A binder for this site on the CRISPR system Cms protein Csm4, from Desulfurobacterium, has a mixed surface to satisfy. Aromatic and aliphatic side chains lie among charged ones and exposed backbone groups, and any polar atom that gives up its water needs a new partner.

The target sequence: METIKIVIKPLTPFYTPLQSDTLFGEFCWHYRFLYGKEKLENLINNYDVEPFIVFSSGFPEDYLPFPVIPFRNLPIVEKRDIETYKVLKKFKKQAFIEKKLLRELIESKVEITAEVLFENFLKESNKKETAPIYRKAKQMHVTIDRRFGSHLEGHLFDKEYLFFNKDSNIEIYCKFNPKRITSKEIEQTFHFMGLNGLGGEKTTGKGKFEIISIKESDLPETTNPNSFISLSIGMAKEDEIEDYYARFFTKFPKHGPEVCPEGINIFKNPVILTKEGSVFKYKAKKDIYGTIYKISQDESFIHCAKIFPLFVRLG

The starting design, a 65-residue minibinder: MADYFDDYSEQDYKSFKRAIRFLRGNIEPDEDDRQALRMIAKQAKRSERLQSLLSELEELIERMR

Modelled complex:
């Protein structure tokens, strides 16, 4: 497996969040158009056992998803006053963490703990007046950013991040088998995705992007990991993991065949997934974790719930 | 009360509750659905906020076997 970083620049607003499962579906659709049905079917055949590709979700440039780590046992929680509550509430709402911070922790062989992350959070809060990165994330969500902080953050999960600042870049990590698909095919497929636009089947003129770069992965590498942070929307299998702390949610396939082909019983149940940043203690180290959901009895209609792991050592 | 200092936010609670509601309506649950419920139930046991959902989760897991 090889790992690359794809940096894209949004050219128009996105109505659909850049979630890894959506990226996989869009990738397969565009790949099929460019290279034909038979080539796609050969890649998708046995995909659960031998995945040819896995994506991370899209993240703001230089950021990774904030790890889901229990904070209840932090000593400061014992204070149980209004000020502590307000600080912890803000800490819990962080969606992203600087890749530079994670790299520094990993390279210094510091275990990632709620204490370490909370101490860094407090340090950054004292620099509130000089938070240019925070302002960029706010600009990426213009309609929603004005309420970014307290009240609206719960609302953001319902409305998704609908707007990207045209000056903001998005990073997507891709792990792939070079014996089955080439980096050139990945690049050409992403290029076509950007011209066509991500999102619903309606021609809204939205979700367009350009590729800024495709490079080797710059993800920090942990020498003695025991866990991973999921960079994907996915669902781990019980036999792959020993323990976890995850954010579960449900998703209906909105643009699955709502025009359900006659004679095919479309699976109407929601799929249950975990969000990016969910943390898992693995049983054995693997390149890719997670499962697929079959959308129909036709094996070529799948929902990807595979997980791109960022290996870490948790305390 | 205690939920102010819980690891889970109100949004997390709503997400868990939504999952339970949708799975309760499931006509043909499969092993993936049962696995997801077991994982959610295990995590819910670690939270005072989510304990109110445990009865429903355990009932669904038993029904789906």
């Amino acid at each position: 497996m090889e790992t690359i970083k794809i940096v894209i620049k949004p050219l128009t607003p996105f109505y659909t969040p850049l979630q890894s499962d959506t990226l996989f579906g869009e990738f397969c659709w565009h790949y099929r158009f460019l290279y034909g049905k038979e080539k796609l079917e050969n890649l998708i055949n046995n995909y659960d056992v031998e995945p040819f590709i896995v994506f991370s979700s899209g993240f703001p440039e230089d950021y990774l998803p904030f790890p889901v780590i229990p904070f209840r046992n932090l000593p400061i929680v014992e204070k149980r006053d209004i000020e502590t509550y307000k600080v912890l509430k803000k800490f819990k709402k962080q969606a992203f963490i600087e890749k530079k911070l994670l790299r520094e922790l990993i390279e210094s062989k510091v275990e990632i703990t709620a204490e370490v992350l909370f101490e860094n959070f407090l340090k950054e809060s004292n620099k509130k007046e000089t938070a240019p990165i925070y302002r960029k994330a706010k600009q990426m969500h213009v309609t929603i950013d004005r309420r970014f902080g307290s009240h609206l953050e719960g609302h953001l999960f319902d409305k998704e991040y609908l707007f990207f600042n045209k000056d903001s870049n998005i990073e997507i990590y891709c792990k792939f088998n070079p014996k089955r698909i080439t980096s050139k095919e990945i690049e050409q497929t992403f290029h076509f995705m950007g011209l066509n636009g991500l999102g619903g089947e309606k021609t809204t003129g939205k979700g367009k992007f350009e590729i800024i770069s495709i490079k080797e992965s710059d993800l920090p590498e942990t020498t003695n990991p025991n866990s991973f942070i999921s960079l994907s929307i996915g669902m781990a299998k019980e036999d792959e993991i020993e323990d976890y702390y995850a954010r579960f949610f449900t998703k209906f396939p909105k643009h699955g065949p709502e025009v359900c082909p006659e004679g095919i019983n479309i699976f109407k149940n929601p799929v249950i997934l975990t969000k990016e940043g969910s943390v898992f203690k693995y049983k054995a180290k693997k390149d890719i974790y997670g499962t697929i959901y079959k959308i129909s009895q036709d094996e070529s209609f799948i929902h990807c719930a595979k997980i791109f792991p960022l290996f870490v050592r948790l305390g | 009360m205690a939920d102010y200092f819980d690891d889970y936010s109100e949004q997390d609670y709503k997400s868990f509750k939504r999952a339970i509601r949708f799975l309760r309506g499931n006509i043909e649950p499969d092993e993936d659905d049962r696995q997801a419920l077991r994982m959610i139930a295990k995590q819910a046991k670690r939270s005072e906020r989510l304990q109110s959902l445990l009865s429903e989760l355990e009932e669904l897991i038993e029904r789906m076997r």

All structures and binding effects here are computed, and none is measured. Each candidate is compared with its parent, the best design up to that point.

## Candidate 1: I40P

Ile40, in the binder's second helix, rests against the target's Phe248 and Ile272. Set I40P against the parent, and the predicted advantage goes to the parent. No reliable binding pose emerges. Proline probably both disrupts the helix and takes away a hydrophobic contact.

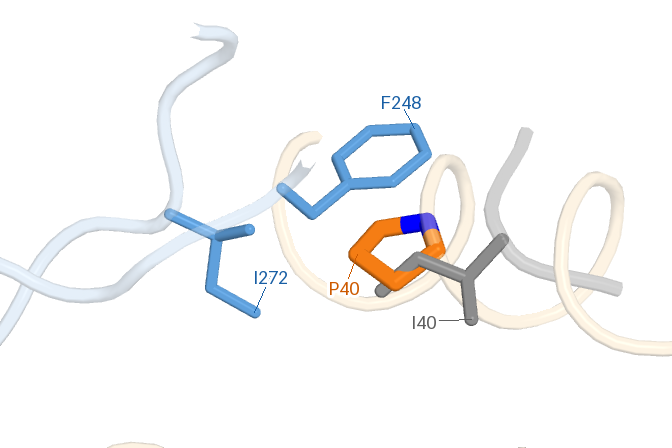
I40P beside target Phe248 and Ile272, with the old side chain gray, the new one orange and target residues blue. Dashes in these pictures mark polar contacts in a single prediction; the discussion ignores those that don't recur across predictions.

## Candidate 2: Q35E+E48P

Gln35, also in helix 2, hydrogen-bonds to the target backbone at Ala236 and Glu238, while the binder's Glu48, in helix 3, has no lasting contact. With Q35E+E48P, the binder is expected to bind about as tightly, so the parent stays. The pose changes, and neither new residue holds on to the target. The contacts do not explain the tie.

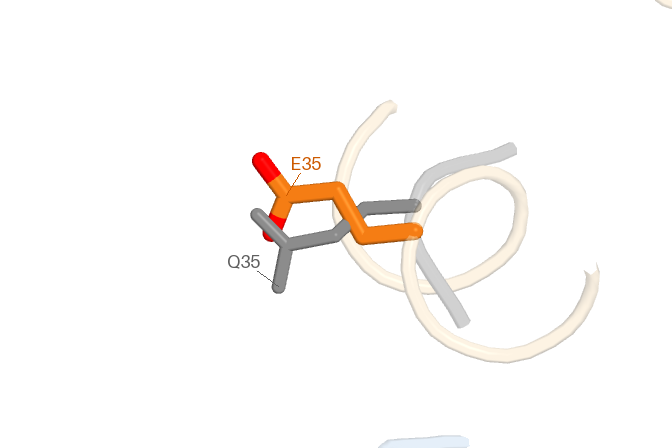
Q35E, with the old binder laid onto the new pose and no target residue near enough to draw.

## Candidate 3: Q35E+I40K

This pair replaces the backbone-bonding Gln35 and the hydrophobic Ile40. Introduced into the binder, Q35E+I40K gives a predicted affinity that is severely compromised. The complex cannot be placed with confidence. Forcing lysine's charge against target Phe248 and Ile272 is a plausible cause, though neither mutation is tested alone.

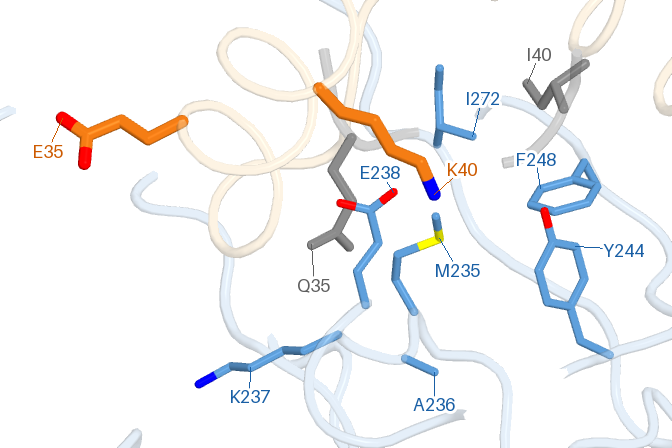
Q35E+I40K laid onto the earlier pose, near target Ala236, Glu238, Phe248 and Ile272.

## Candidate 4: Q35N

Besides bonding to the backbone, the binder's Gln35 leans on target Lys237 and Glu238. Q35N shortens it by one carbon. The variant's predicted affinity increases greatly, and it becomes the parent. Asn35 keeps the bonds to Ala236 and Glu238 and the contact with Lys237. A shorter amide may make the same bonds while giving up less flexibility, although the contacts hardly account for so large a gain.

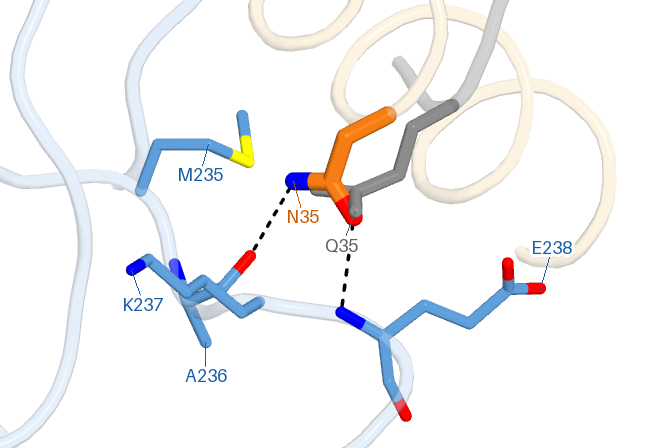
Q35N beside target Met235, Ala236, Lys237 and Glu238.

## Candidate 5: A36E

Ala36, in helix 2, touches target Met235 and Ile272. The predicted call on A36E is no real change in binding, and it is not kept. Glu36 retains those contacts, reaches target Val271, and hydrogen-bonds to Tyr293 and the Ile272 backbone. The binder's N-terminal loop loses contacts, however, which may cancel the benefit.

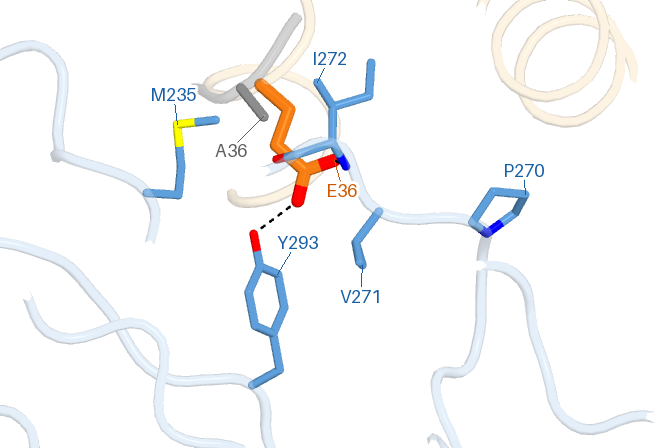
A36E among target Met235, Val271, Ile272 and Tyr293.

## Candidate 6: F16Y

Phe16, in the binder's first helix, lies across target Phe248, Phe249 and Thr250. As a variant of the parent, F16Y is predicted to be about equally effective, and Phe16 stays. Tyr16 still touches Phe248 and bonds to the target's Ala246 backbone, but the binder's Tyr8 loses its own bond there. One hydrogen bond seems simply to replace another.

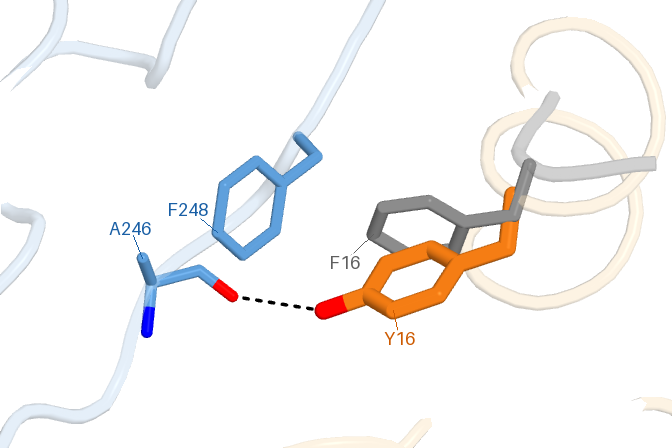
F16Y near target Ala246 and Phe248, with the old binder laid onto the new pose.

## Candidate 7: M39N

Met39 extends from helix 2 to nestle among target Met235, Ala236, Glu238, Tyr244 and Phe248. Between M39N and the parent, predicted binding favors the parent. Asn39 adds a hydrogen bond to the Ala236 backbone, but its packing shrinks to Met235 and Phe248, and the binder's N-terminal loop loses contacts. A short polar group probably fills this space poorly.

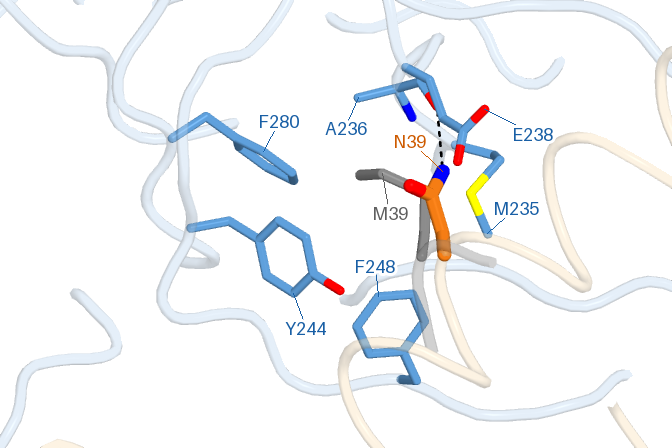
M39N among target Met235, Ala236, Tyr244 and Phe248.

## Candidate 8: Y4Q

Tyr4, in the binder's N-terminal loop, sits against target Tyr85. With Y4Q, binding is expected to be about as tight, and the parent is unchanged. Gln4 also meets Tyr85, suggesting that this contact does not need a ring on the binder's side.

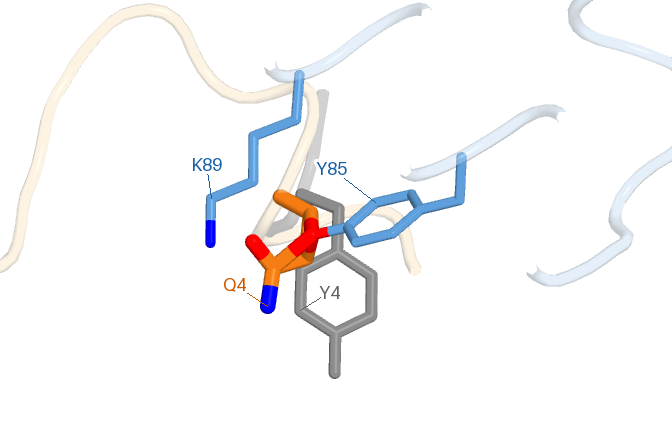
Y4Q beside target Tyr85 and Lys89.

## Candidate 9: M39Y

M39Y puts a ring where Met39 contacts target Met235, Tyr244 and Phe248. In the binder, it gives a lower modelled affinity, so methionine stays. Tyr39 keeps the same packing partners and bonds to the target's Ala236 backbone, but losses elsewhere include the salt bridge from binder Lys42 to target Asp243. With both asparagine and tyrosine falling short, methionine's size and flexibility appear to matter.

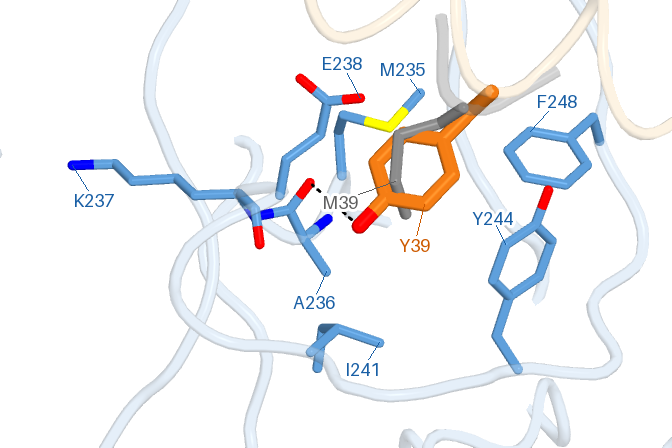
M39Y among target Met235, Ala236, Glu238, Tyr244 and Phe248.

## Candidate 10: F5Y

The parent's loop residue Phe5 touches target Arg80 and Leu88. The F5Y variant's computed affinity is roughly maintained, and the mutation is set aside. Tyr5 contacts target Phe71, Val77, Tyr85 and Leu88, so this patch seems to accept either ring in more than one arrangement.

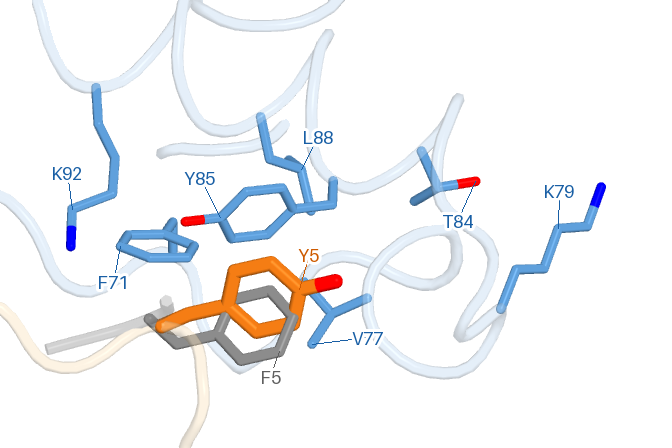
F5Y near target Phe71, Val77, Tyr85 and Leu88.

## Candidate 11: Q43R

Gln43, in helix 2, bonds to the target's Ala246 backbone and rests on Phe248. The prediction for Q43R is sharply reduced binding, and it is dropped. Arg43 contacts target Tyr244 and Phe248 but lacks the Ala246 bond. The pose shifts, and binder Phe5, Asp6 and Asp7 lose contacts. A long cation may be unwelcome so near the target's Arg247.

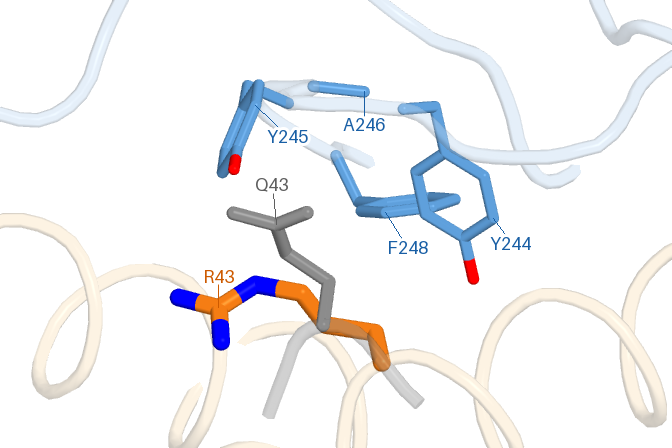
Q43R beside target Tyr244, Tyr245, Ala246 and Phe248.

## Candidate 12: Y8W

From the binder's loop, Tyr8 bonds to the target backbone at Ala246 and Phe248 and lies against Arg247 and Phe248. As a variant of the parent, Y8W is a far weaker predicted binder, and is discarded. The binder docks differently, with Trp8 touching and hydrogen-bonding to target Asn269. The larger indole probably cannot reproduce the bonding geometry of tyrosine.

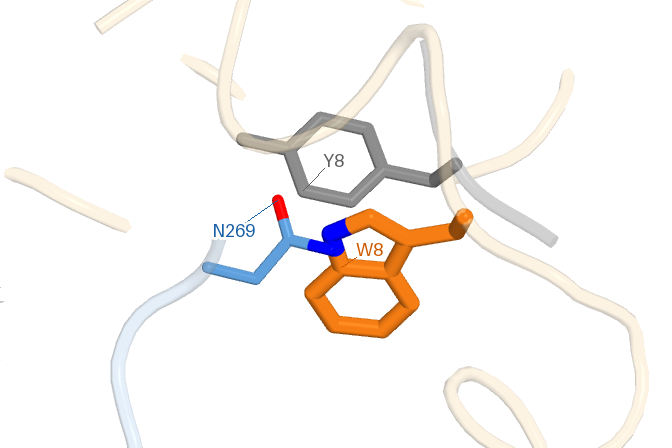
Y8W beside target Asn269, with the old binder laid onto the new pose.

## Candidate 13: Y8K

Y8K swaps the same tyrosine, with its hold on the target's strand, for a flexible cation. In Y8K versus the parent, the parent has a large predicted advantage. The pose shifts, and Lys8 only grazes target Ala95 and Arg247. Charge repulsion may contribute, but both replacements point to a need for tyrosine's particular combination of packing and hydrogen bonding.

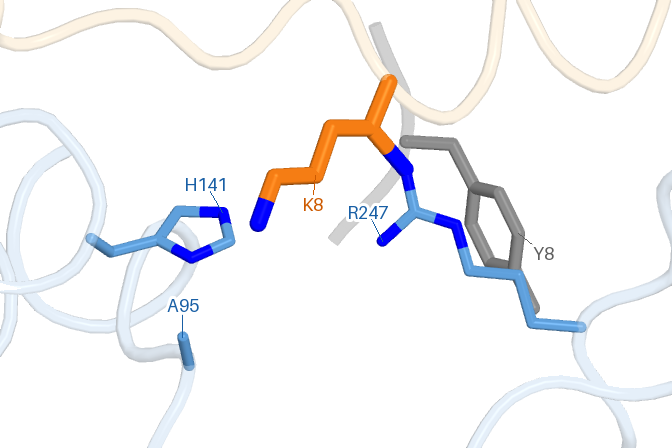
Y8K near target Ala95, His141 and Arg247, with the old binder laid onto the new pose.

## Candidate 14: Q43E

Q43E keeps the shape of Gln43, the partner of target Ala246 and Phe248, but makes it negative. With this mutation, the binder is expected to bind more tightly, and it becomes the parent. Glu43 stays on Phe248 and, having lost the Ala246 bond, bonds through its backbone to target Tyr244. Binder Asp7 takes over from Asp12 in a salt bridge to target Arg247, and the backbone of binder Tyr4 bonds to target Lys92. Given the arginine result, a modest size and negative charge probably suit this neighborhood, though Glu43 forms no salt bridge itself.

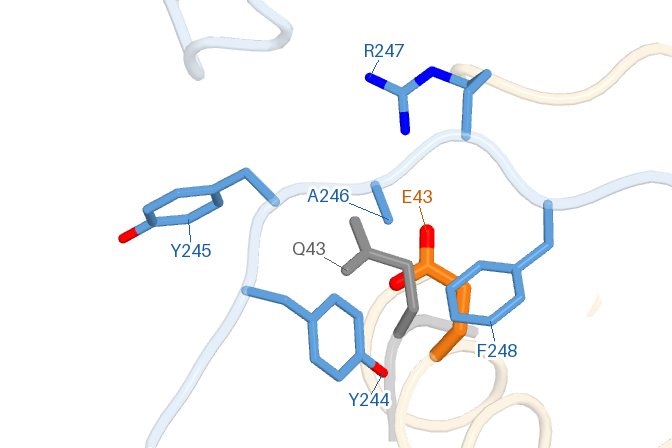
Q43E beside target Tyr244, Ala246, Arg247 and Phe248.

## Candidate 15: Y4F

In the new parent, Tyr4 touches target Tyr85, Leu88 and Lys89, and bonds to Lys92 and the Lys89 backbone. Introducing Y4F leaves the predicted affinity about the same, so Tyr4 stays. Phe4 meets target Phe71, Leu88 and Lys89 and keeps its backbone bond to Lys92, although binder Asp6 and Asp7 let go of that lysine. The hydroxyl appears dispensable.

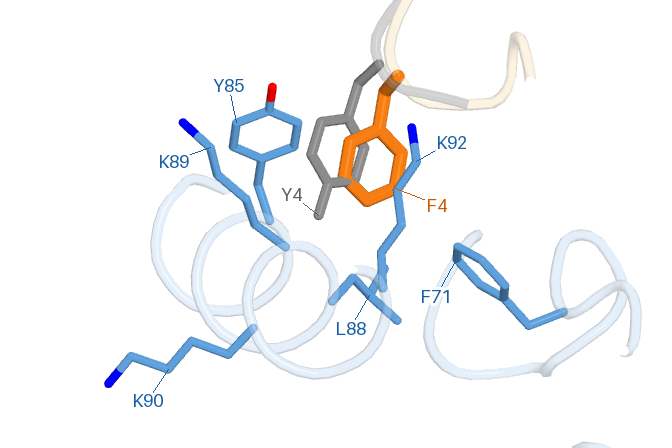
Y4F among target Phe71, Tyr85, Leu88, Lys89 and Lys92.

## Candidate 16: L23Y+D32S

Leu23, in helix 1, touches target Asn269. Asp32, in helix 2, bonds to target Thr291 and rests on Tyr293, but lies near the target's similarly charged Asp48. The L23Y+D32S variant's predicted affinity increases, and both mutations are kept. Tyr23 covers target Asn269 and Pro270 and bonds to the Pro270 backbone. Ser32 retains the Thr291 and Tyr293 contacts and adds a bond to the target's Ile292 backbone. New bonds and relief from repulsion could both help, but neither mutation can be credited separately.

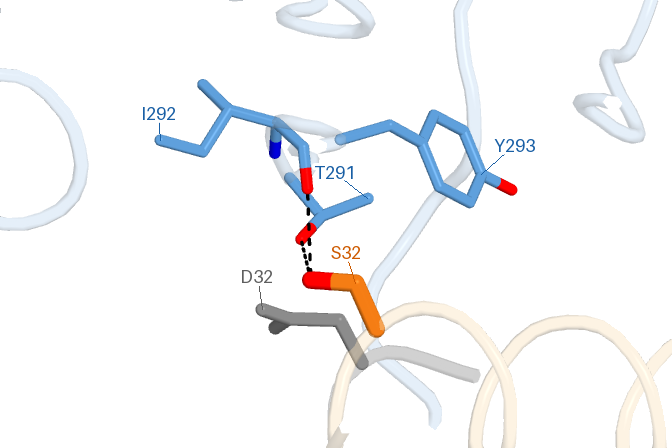
D32S beside target Thr291, Ile292 and Tyr293.

## What this target wants

The best design carries L23Y+D32S+Q35N+Q43E. It has a confidently modelled interface and is predicted to bind far better than the start.

Its sequence: MADYFDDYSEQDYKSFKRAIRFYRGNIEPDESDRNALRMIAKEAKRSERLQSLLSELEELIERMR

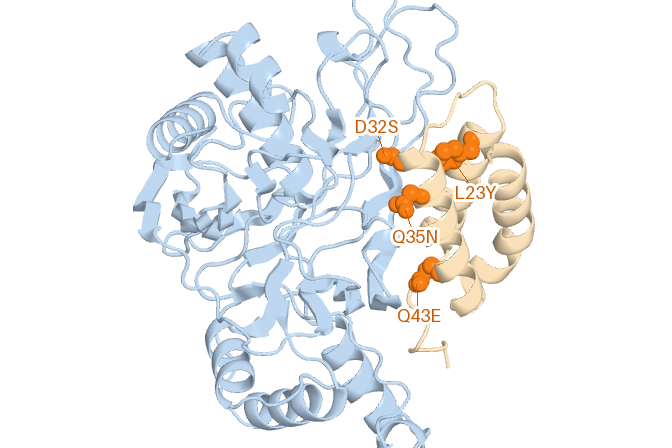
The final complex, with the target pale blue, the binder pale orange and side chains that differ from the start as orange spheres.

The predictions favor a hydrophobic center, with binder Phe16, Met39 and Ile40 gathered on target Phe248. Around it, they favor binder side chains that hydrogen-bond to the target backbone: tyrosine at 8, the short amide of asparagine at 35 and, as a pair, tyrosine at 23 and serine at 32. Glutamate is the preferred residue of those tried at 43. Binder positions 4, 5, 16 and 36 tolerate the tested changes without gain.

The predictions argue against replacing Tyr8, putting arginine at 43, or trading Met39 for a short amide or a bulky ring. Proline at 40 is also best avoided, and probably lysine too. An extra hydrogen bond seems to bring little when it costs packing or contacts elsewhere.